Client: Which surface of the bacterial ribonuclease VapC does this antibody Fv cover?

The target is: MYLLDTNILSELRRPKPHGAVLAWLEGVADTDLYLSAVTVGEIQAGIEITRRQDAAKAAEIEAWLDAVVETRHVLPMDGRVFREWARLMHGKPDTLIEDAMIAATARVHGLTVVTRNIRDFQSFGVPLLDPFKTE

The starting design is: VH: QVQLVQSGAEVKKPGASVKVSCKASGYSLTGYYINWMRQAPGQGLEWMGWINAYNGKTTYADKFQGRVTFTLDTSISTAYMELSRLRSDDTAVYYCARENPLIPFFRFYWGQGTLVTVSS VL: DVVMTQSPLSLPVTLGQPASISCRSSQSLVRSKEYTYLHWYLQKPGQSPQLLIYLASNRASGVPDRFSGSGSGTDFTLKISRVEAEDVGVYYCMQSLQLPLTFGQGTKLEIK

In silico complex, binder last:
Amino acid sequence: MYLLDTNILSELRRPKPHGAVLAWLEGVADTDLYLSAVTVGEIQAGIEITRRQDAAKAAEIEAWLDAVVETRHVLPMDGRVFREWARLMHGKPDTLIEDAMIAATARVHGLTVVTRNIRDFQSFGVPLLDPFKTE
Amino acid sequence: QVQLVQSGAEVKKPGASVKVSCKASGYSLTGYYINWMRQAPGQGLEWMGWINAYNGKTTYADKFQGRVTFTLDTSISTAYMELSRLRSDDTAVYYCARENPLIPFFRFYWGQGTLVTVSS
Amino acid sequence: DVVMTQSPLSLPVTLGQPASISCRSSQSLVRSKEYTYLHWYLQKPGQSPQLLIYLASNRASGVPDRFSGSGSGTDFTLKISRVEAEDVGVYYCMQSLQLPLTFGQGTKLEIK
């Protein structure tokens, strides 16, 4: 049971995604894949930045995000998740706010966080997987 | 192994309907688009439309609008295509194909095809 | 609808020789200049189609490097540097810029 971080989705959108990430995705049952509402929001924020410079590109990314959201379990930030988020954030710098929200979602739902940014998640005590690892 | 297994070949008369099944083996349909294509003898592939296996929303190619219906039975991981008011030019191999929207390039996993022959 | 036109429709080739297949679209398949929404499929005898090239020039996983795709805008080419017996089948281009998804007529590659 996996919760995909934003950097995994961004990789899959590239013209040539990393082969290890593709191989991992092809080997995972689709019922095991979840998204956080935080990840959807982070991608939308990036779309808005892109729109200021390249509206056609922003529209492409947005159409892709619409299809992703339409076909995936997007887990909300509800009261259970926000209580867990507050527990995880205790004693943590504000730069980890979004990552703690993802980690809290993973803890409440019993999920493994799939991310390239292992260091950012290590202090939250959630299971982690980096699909970019070779070997 | 992931497989899409389609129902067997059918012979129909003009004016009849046909319902082709597409069963996913070893996985759920949830999270995919299920595309339907056909290939008439001596001709190329033609996209008929898709169904969103997560929410059941359908998109039909204009040529087939009003004659084709896509449905799902998620409890048995099976998609269906029903084509009505058959004509002889509907003779074709009909394919279901699974598409993962997380990947923006179209990598279909195809069923084996179902031959539908429409003859008077 | 975007009309996809392939040539040739029949392509007999000697084993070990190069082959080239053309595909033309009725409109540009580029939206943002980053992606060209053109893909190539091979349907081997008795099999379902399989992806060879995506986004005009990217080989799909497991596709031999003797296959290459090129082109932009409306004109595209699939090349096979040295045809092998396993390359026999029908080659299709497909556009994914807009619905409906549309395919070329197919090019039947045969060994002479």
């Amino acid at each position: 049971m996996y919760l995909l971080d934003t950097n995994i989705l961004s990789e899959l959108r590239r013209p040539k995604p990393h082969g290890a990430v593709l191989a991992w995705l092809e080997g995972v049952a689709d019922t095991d894949l979840y998204l956080s509402a935080v990840t959807v929001g982070e991608i939308q924020a990036g779309i808005e930045i892109t729109r200021r410079q390249d509206a056609a590109k922003a529209a492409e990314i947005e159409a892709w995000l619409d299809a992703v959201v339409e076909t995936r379990h997007v887990l909300p930030m509800d009261g259970r998740v926000f209580r867990e988020w507050a527990r995880l954030m205790h004693g943590k710098p504000d730069t980890l706010i979004e990552d703690a929200m993802i980690a809290a979602t993973a803890r409440v739902h019993g999920l493994t966080v799939v991310t390239r940014n292992i260091r950012d998640f290590q202090s939250f005590g959630v299971p982690l997987l980096d699909p970019f690892k070779t070997e | 192994q992931v497989q899409l297994v389609q129902s067997g070949a059918e012979v129909k008369k003009p004016g009849a309907s046909v319902k082709v099944s597409c069963k996913a083996s070893g996985y759920s349909l949830t999270g995919y688009y299920i595309n339907w294509m056909r290939q008439a003898p001596g001709q190329g592939l033609e996209w008929m439309g898709w169904i969103n296996a997560y929410n059941g929303k359908t998109t039909y190619a204009d040529k087939f609008q009003g004659r084709v219906t896509f449905t799902l039975d998620t409890s048995i991981s099976t998609a269906y295509m029903e084509l009505s008011r058959l004509r002889s030019d509907d003779t074709a191999v009909y394919y279901c194909a699974r598409e993962n929207p997380l990947i923006p390039f179209f990598r279909f996993y195809w069923g084996q095809g179902t031959l539908v022959t429409v003859s008077s | 609808d975007v009309v996809m036109t392939q040539s040739p429709l029949s392509l007999p080739v000697t084993l070990g020789q190069p082959a080239s297949i053309s595909c033309r679209s009725s409109q540009s398949l580029v939206r943002s200049k980053e992606y060209t929404y053109l893909h190539w499929y091979l349907q081997k005898p008795g099999q379902s189609p399989q992806l060879l090239i995506y986004l005009a020039s990217n080989r799909a996983s497991g596709v031999p490097d003797r296959f290459s795709g090129s082109g932009s805008g409306t004109d595209f080419t699939l090349k096979i540097s040295r045809v092998e017996a396993e390359d026999v089948g029908v080659y299709y281009c497909m556009q994914s810029l807009q619905l409906p998804l549309t395919f070329g007529q197919g090019t039947k590659l045969e060994i002479k």

Consultant: VH covers a hydrophobic patch around target Leu22, Leu25, Trp64 and Val68, along with the polar stretch from Glu70 to His73. VL lies over target Arg13 to Lys16 and the helix bearing Lys57 and Glu60. Numbering is sequential along each chain. All structures and outcomes here are computed, with each verdict resting on a predicted interface rather than a measurement.

Client: How do VH p.Gly31Ala, p.Tyr32Val and p.Tyr33Trp fare together?

Consultant: They come out far behind in the prediction, so the starting design remains the incumbent. In that design, the VH Gly31 backbone hydrogen-bonds to target Arg72, VH Tyr32 rests against target Asp30, and VH Tyr33 bonds to target Glu70 while touching Thr71. The variant has no reliable pose to show which contacts survive.

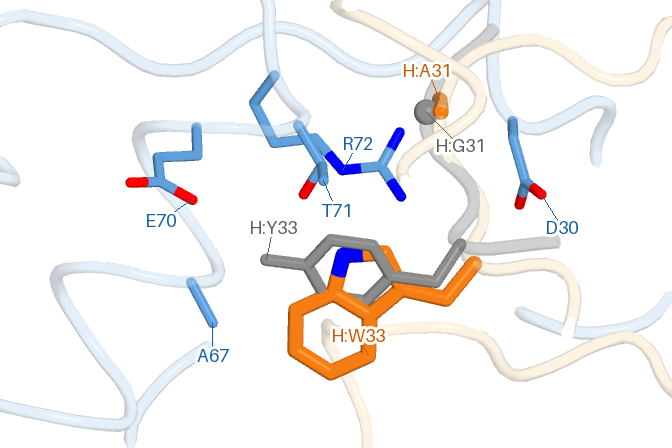
VH p.Gly31Ala and p.Tyr33Trp, with old side chains gray, new ones orange, and target residues, including Glu70, Thr71 and Arg72, blue. Each close-up shows one of several predicted models, with close polar atoms joined by dashes; the discussion ignores those that don't recur across predictions.

Client: What about VH p.Gly31Trp with p.Ile103Tyr?

Consultant: The calculation strongly disfavors the pair. VH Gly31 sits by target Arg72, and VH Ile103 lies against target Leu22 and Leu25. Large rings might crowd either site, though the new arrangement is too uncertain to tell.

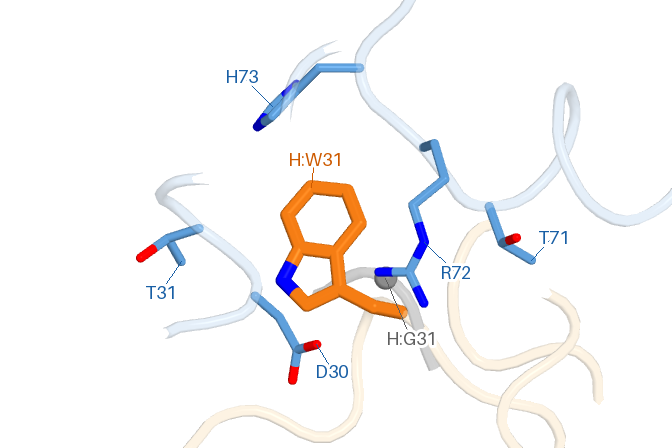
VH p.Gly31Trp near target Asp30, Arg72 and His73.

Client: And VH p.Pro101Met with VL p.Tyr35Val?

Consultant: That is expected to reduce affinity greatly. VH Pro101 contacts target Ala67 and Thr71, while VL Tyr35 hydrogen-bonds to target Arg13 and covers Pro15. No dependable pose emerges, but losing proline's rigidity and the aromatic ring's reach could both matter.

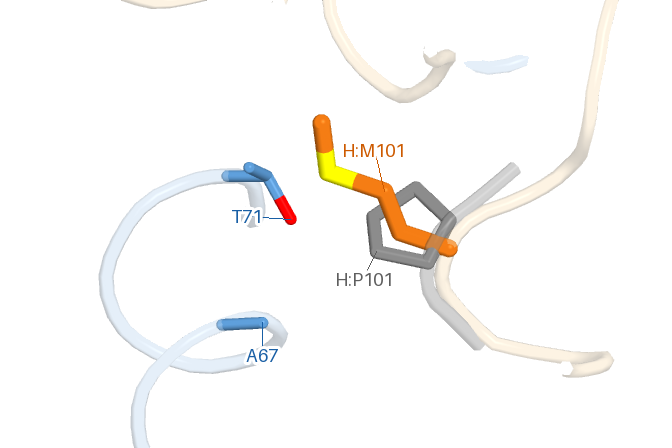
VH p.Pro101Met beside target Ala67 and Thr71.

Client: Suppose VL takes p.Tyr35Asp and p.Leu55Asp.

Consultant: The variant underperforms badly in silico. Both original side chains touch target Pro15. Two carboxylates would probably be poor partners for that nonpolar ring, although their placement is unresolved.

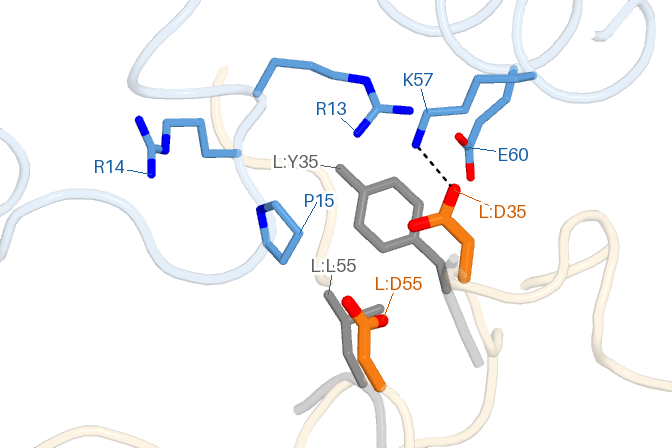
VL p.Tyr35Asp and p.Leu55Asp with target Arg13, Pro15 and Glu60.

Client: What of VH p.Tyr33Trp and p.Phe105Ile, plus VL p.Arg31Trp?

Consultant: They are predicted to be highly deleterious. In the incumbent, VH Tyr33 bonds to target Glu70, VH Phe105 meets target Pro17, and VL Arg31 lies against target Glu60. With all those sites altered and no trustworthy pose, no single mutation can be blamed.

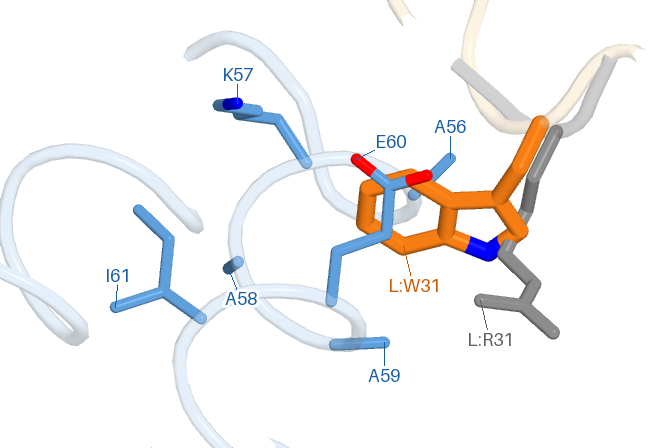
VL p.Arg31Trp, overlaid on the incumbent's pose, near target Lys57 and Glu60.

Client: How about VH p.Leu102Pro with VL p.Glu34Asp?

Consultant: This falls far behind in the prediction. VH Leu102 nestles against target Leu25, Val68 and Arg72, with a backbone hydrogen bond to Trp64, and VL Glu34 forms a salt bridge with target Lys57. The new contacts are uncertain, but proline lacks leucine's reach and backbone NH, and aspartate holds its charge on a shorter arm.

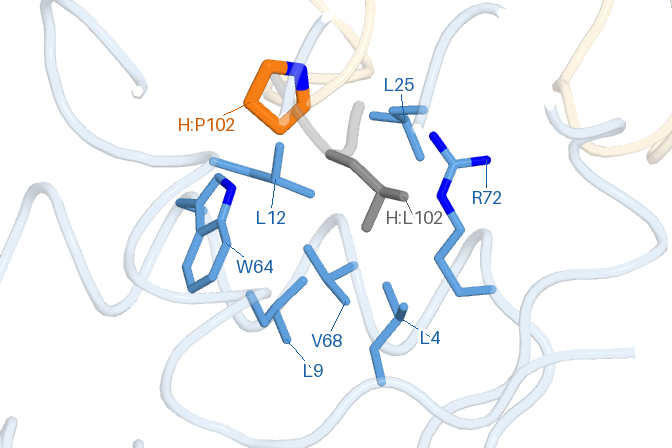
VH p.Leu102Pro among target Leu25, Trp64, Val68 and Arg72.

Client: What happens with VH p.Tyr33Phe, VL p.Ser32Tyr and VL p.Tyr35Trp?

Consultant: A large drop in affinity is expected. VH residue 33 loses the hydroxyl that likely bonds to target Glu70. VL Ser32, which bonds to target Glu60 beside Ala56 and Lys57, becomes bulky, and the VL ring over target Pro15 grows. Crowding is plausible, but there is no settled pose to confirm it.

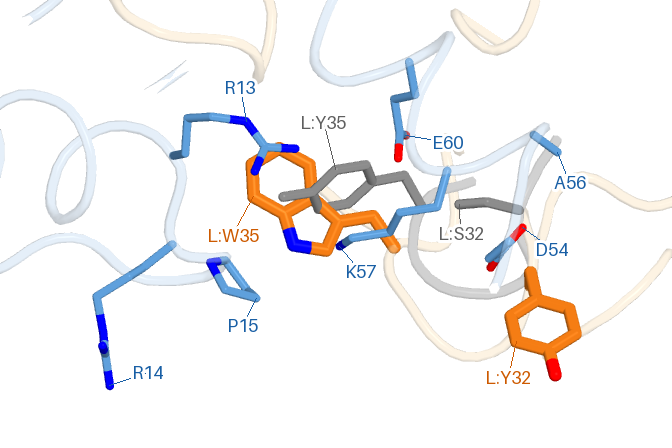
VL p.Tyr35Trp and p.Ser32Tyr with target Arg13, Pro15, Lys57 and Glu60.

Client: And VH p.Leu102Tyr alongside VL p.Asn58Arg?

Consultant: They are heavily disfavored by the calculation. Tyrosine may not fit where VH Leu102 meets target Leu25 and Val68, and arginine brings positive charge where VL Asn58 touches target Lys16. Both are inferences from the incumbent, since the variant cannot be placed reliably.

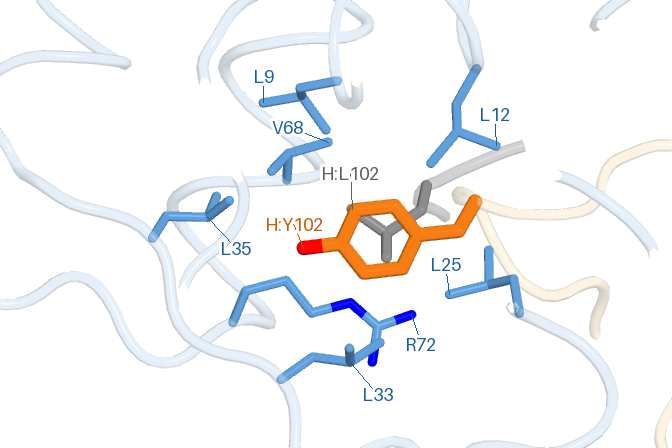
VH p.Leu102Tyr among target Leu12, Leu25 and Val68.

Client: What do VH p.Gly31Asn, p.Asn100Asp and p.Phe105Trp do?

Consultant: Together they are predicted to be neutral, and the incumbent stays. At target Arg72, VH Asp100 turns a hydrogen bond into a salt bridge, while VH Asn31 trades a backbone bond for packing. VH Trp105 leaves target Pro17 to touch Arg13 and Pro15 and bond to the Arg13 and Arg14 backbone. VH Tyr54, however, loses target Arg72 and His73, so gains and losses may cancel.

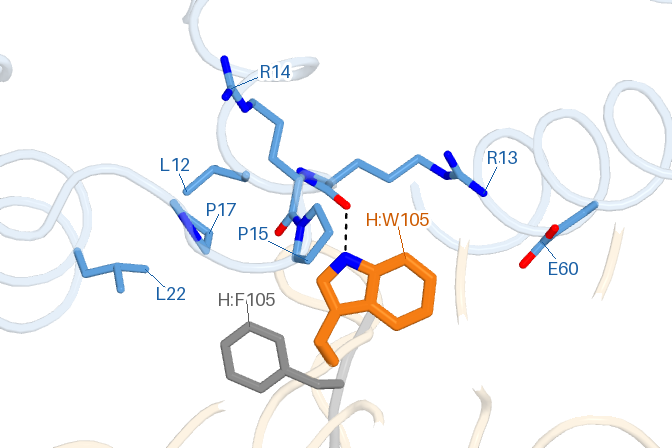
VH p.Phe105Trp near target Arg13, Arg14, Pro15 and Pro17.

Client: How does VL p.Ser32Gly with p.Glu34Gln compare?

Consultant: It underperforms in silico. Glycine removes the hydroxyl available to target Glu60, and glutamine removes the charge that pairs with target Lys57. Those losses could explain the result, though the variant's geometry is uncertain.

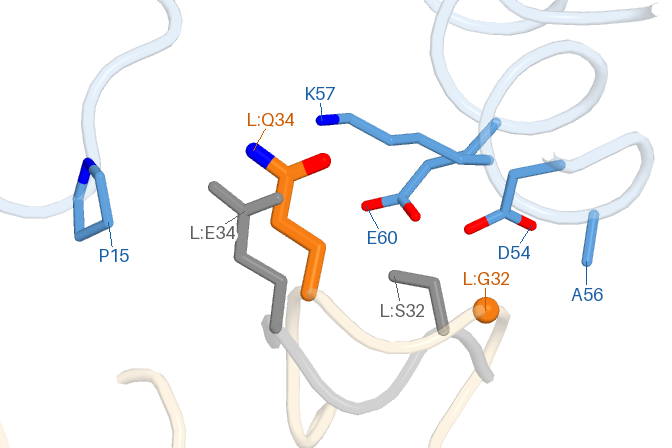
VL p.Ser32Gly and p.Glu34Gln facing target Ala56, Lys57 and Glu60.

Client: What about VH p.Ala53Gly and p.Ile103Thr?

Consultant: The pair comes out ahead in the prediction and becomes the incumbent. Where VH Ile103 touches target Leu22 and Leu25, the smaller threonine touches Leu12, perhaps letting the loop seat differently. VH residue 53 makes no persistent target contact in either form, but glycine could affect loop shape, so the credit cannot be divided.

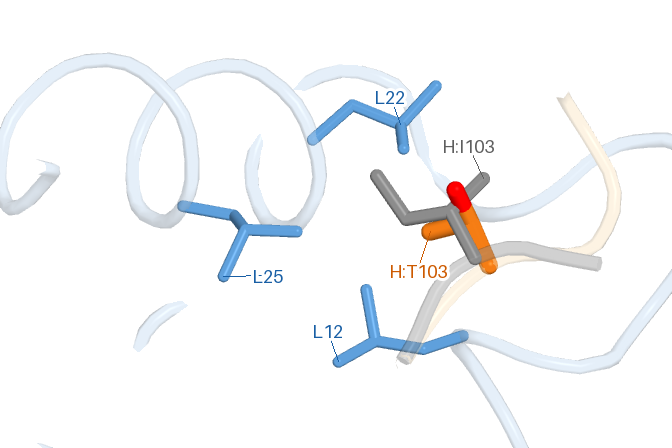
VH p.Ile103Thr with target Leu12, Leu22 and Leu25.

Client: On that background, what of VH p.Asn100Tyr with p.Phe105Trp?

Consultant: Predicted affinity falls sharply. The incumbent's VH Asn100 bonds to target Arg72, and its VH Phe105 contacts target Pro17 and Leu22; the variant yields no credible pose. Tryptophan also appears in the earlier neutral variant, which casts suspicion on the tyrosine, although the backgrounds differ.

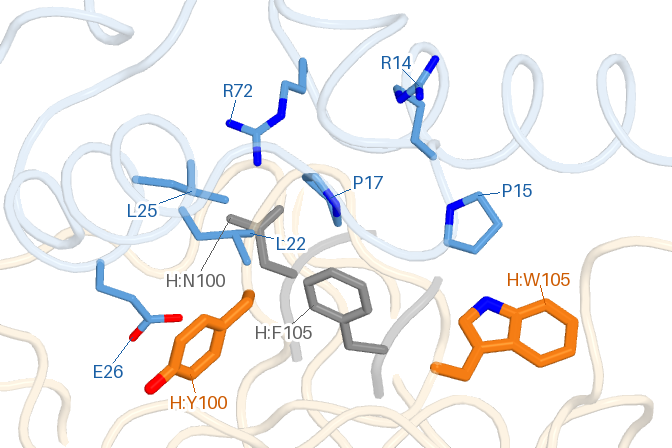
VH p.Phe105Trp and p.Asn100Tyr, overlaid on the incumbent's pose, with target Pro17, Leu22 and Arg72.

Client: And VL p.Val30Ser with p.Leu101Tyr?

Consultant: This variant is favored by the calculation, and both mutations carry forward. Neither position steadily touches the target before or after. Elsewhere, VH Tyr33, Pro101 and Phe105 gain packing against target Ala67, Val68 and Arg13, respectively. VH Gly31 and VL Tyr35 lose hydrogen bonds to target Arg72 and Arg13, and VH Leu102 leaves target Leu12. These mixed shifts do not clearly explain the gain.

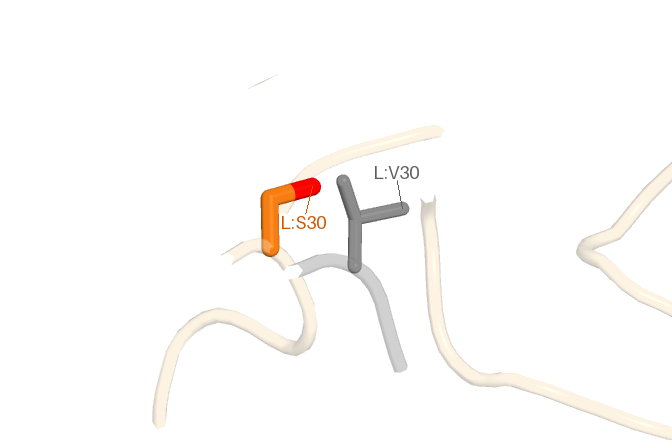
VL p.Val30Ser, with no target residue near enough to draw.

Client: How do VH p.Tyr54Lys, VH p.Phe106Pro and VL p.Tyr35Phe fare?

Consultant: They are expected to enhance affinity, and this variant takes over as incumbent. VH Tyr54 hydrogen-bonds to target His73, whereas lysine bonds to the target backbone at Val69, Glu70 and Arg72, still touching Thr71 and His73. Its ammonium group plausibly suits the carbonyls exposed at that helix end.

VL Phe35 extends its packing from target Pro15 to Arg13, Arg14 and Glu60. VH Pro106 gives up phenylalanine's contacts with target Pro17 and Leu22. Nearby, VH Leu102 leaves target Arg72 but regains Leu12, Leu25 and its backbone bond to Trp64. Any of these mutations could contribute.

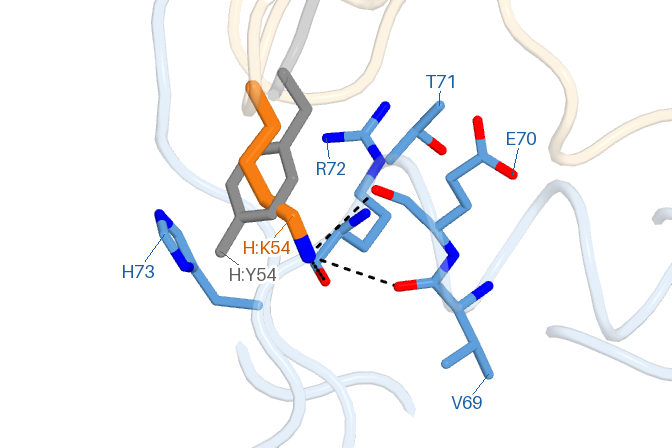
VH p.Tyr54Lys beside target Val69 through His73.

Client: What about VL p.Ser32Met with p.Glu34Gln?

Consultant: It underperforms by a wide margin in silico. VL Met32 touches target Glu60 but lacks serine's hydrogen bond to it and the packing against Ala56 and Lys57. VL Glu34, now salt-bridged to target Arg13, gives way to a glutamine that only hydrogen-bonds there, and VH Lys54 loses target His73. Removing a negative charge near target Glu60 apparently does not compensate.

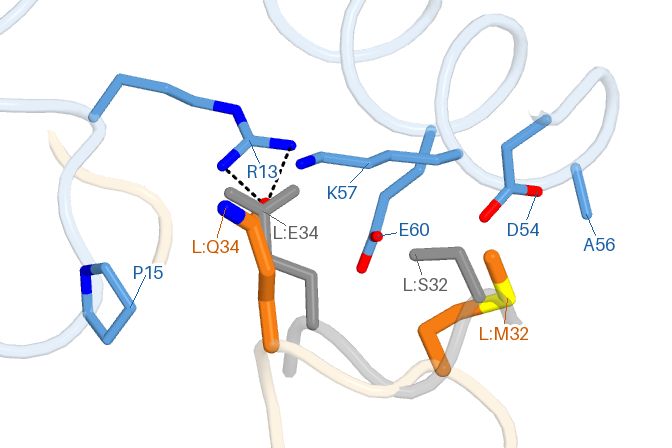
VL p.Glu34Gln and p.Ser32Met with target Arg13, Lys57 and Glu60.

Client: And VH p.Tyr27Ser with VL p.Tyr37Lys?

Consultant: They come out level in the prediction and are not kept. VH Ser27 only grazes target Ala29 and Asp30, which tyrosine covers, though VH Ser28 gains a backbone bond to Ala29. VL Lys37 replaces a hydrogen bond to target Glu60 with a salt bridge, and VL Arg31 adds another. VL Glu34 switches from target Arg13 to Lys57. Lost hydrogen bonds from VL Ser32 to target Glu60 and from VH Asn52 to target Glu70 may offset the gains.

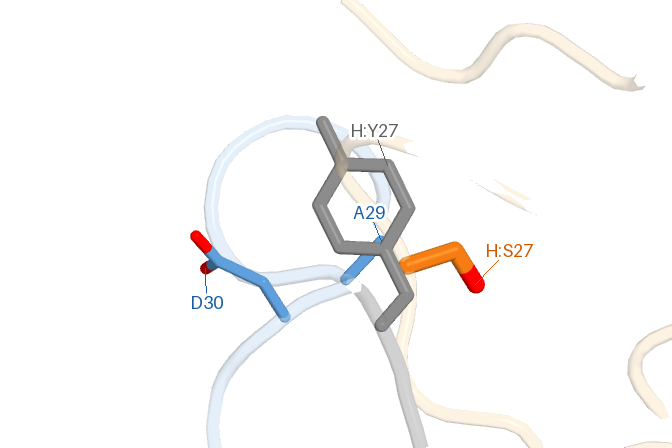
VH p.Tyr27Ser beside target Ala29 and Asp30.

Client: Which design ranks highest overall?

Consultant: The one carrying VH p.Ala53Gly, p.Tyr54Lys, p.Ile103Thr and p.Phe106Pro with VL p.Val30Ser, p.Tyr35Phe and p.Leu101Tyr. It far outperforms the start in silico, and its interface is predicted with confidence.

Its sequence is: VH: QVQLVQSGAEVKKPGASVKVSCKASGYSLTGYYINWMRQAPGQGLEWMGWINGKNGKTTYADKFQGRVTFTLDTSISTAYMELSRLRSDDTAVYYCARENPLTPFPRFYWGQGTLVTVSS VL: DVVMTQSPLSLPVTLGQPASISCRSSQSLSRSKEFTYLHWYLQKPGQSPQLLIYLASNRASGVPDRFSGSGSGTDFTLKISRVEAEDVGVYYCMQSLQLPYTFGQGTKLEIK

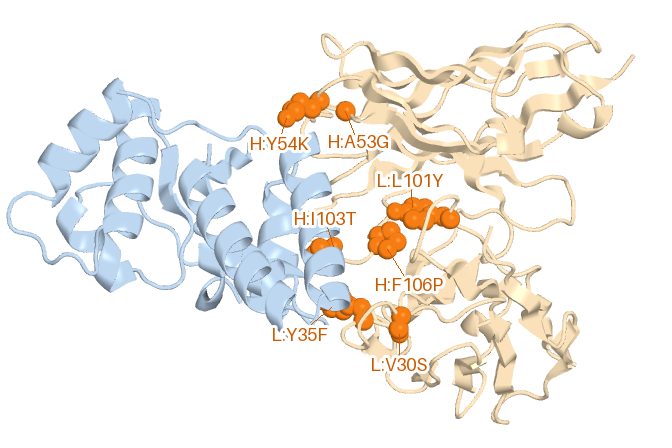
The final complex, with the target pale blue, the binder pale orange, and side chains that differ from the start as orange spheres.

Client: So what does this target want from a binder?

Consultant: The predictions favor a compact, mostly nonpolar VH loop at the center: Pro101 against target Ala67 and Thr71, Leu102 among target Leu12, Leu25 and Val68, a small Thr103 by target Leu12, and Phe105 on target Pro17. Around it they favor polar VH partners, with Lys54 at the target's helix-end backbone, and Asn100 and the Gly31 backbone at target Arg72.

In VL, they favor Phe35 and Leu55 over target Pro15, a small hydrogen-bonding Ser32 at target Glu60, and an acidic Glu34 within reach of target Arg13 or Lys57.

They disfavor variants with large rings at VH 31, 100, 102 or 103, proline at VH 102, replacements for VH Tyr33, acids beside target Pro15, or the joint loss of VL Ser32 and Glu34. Extra salt bridges do not guarantee a predicted gain. Every variant combines mutations, so each single-position preference remains an inference.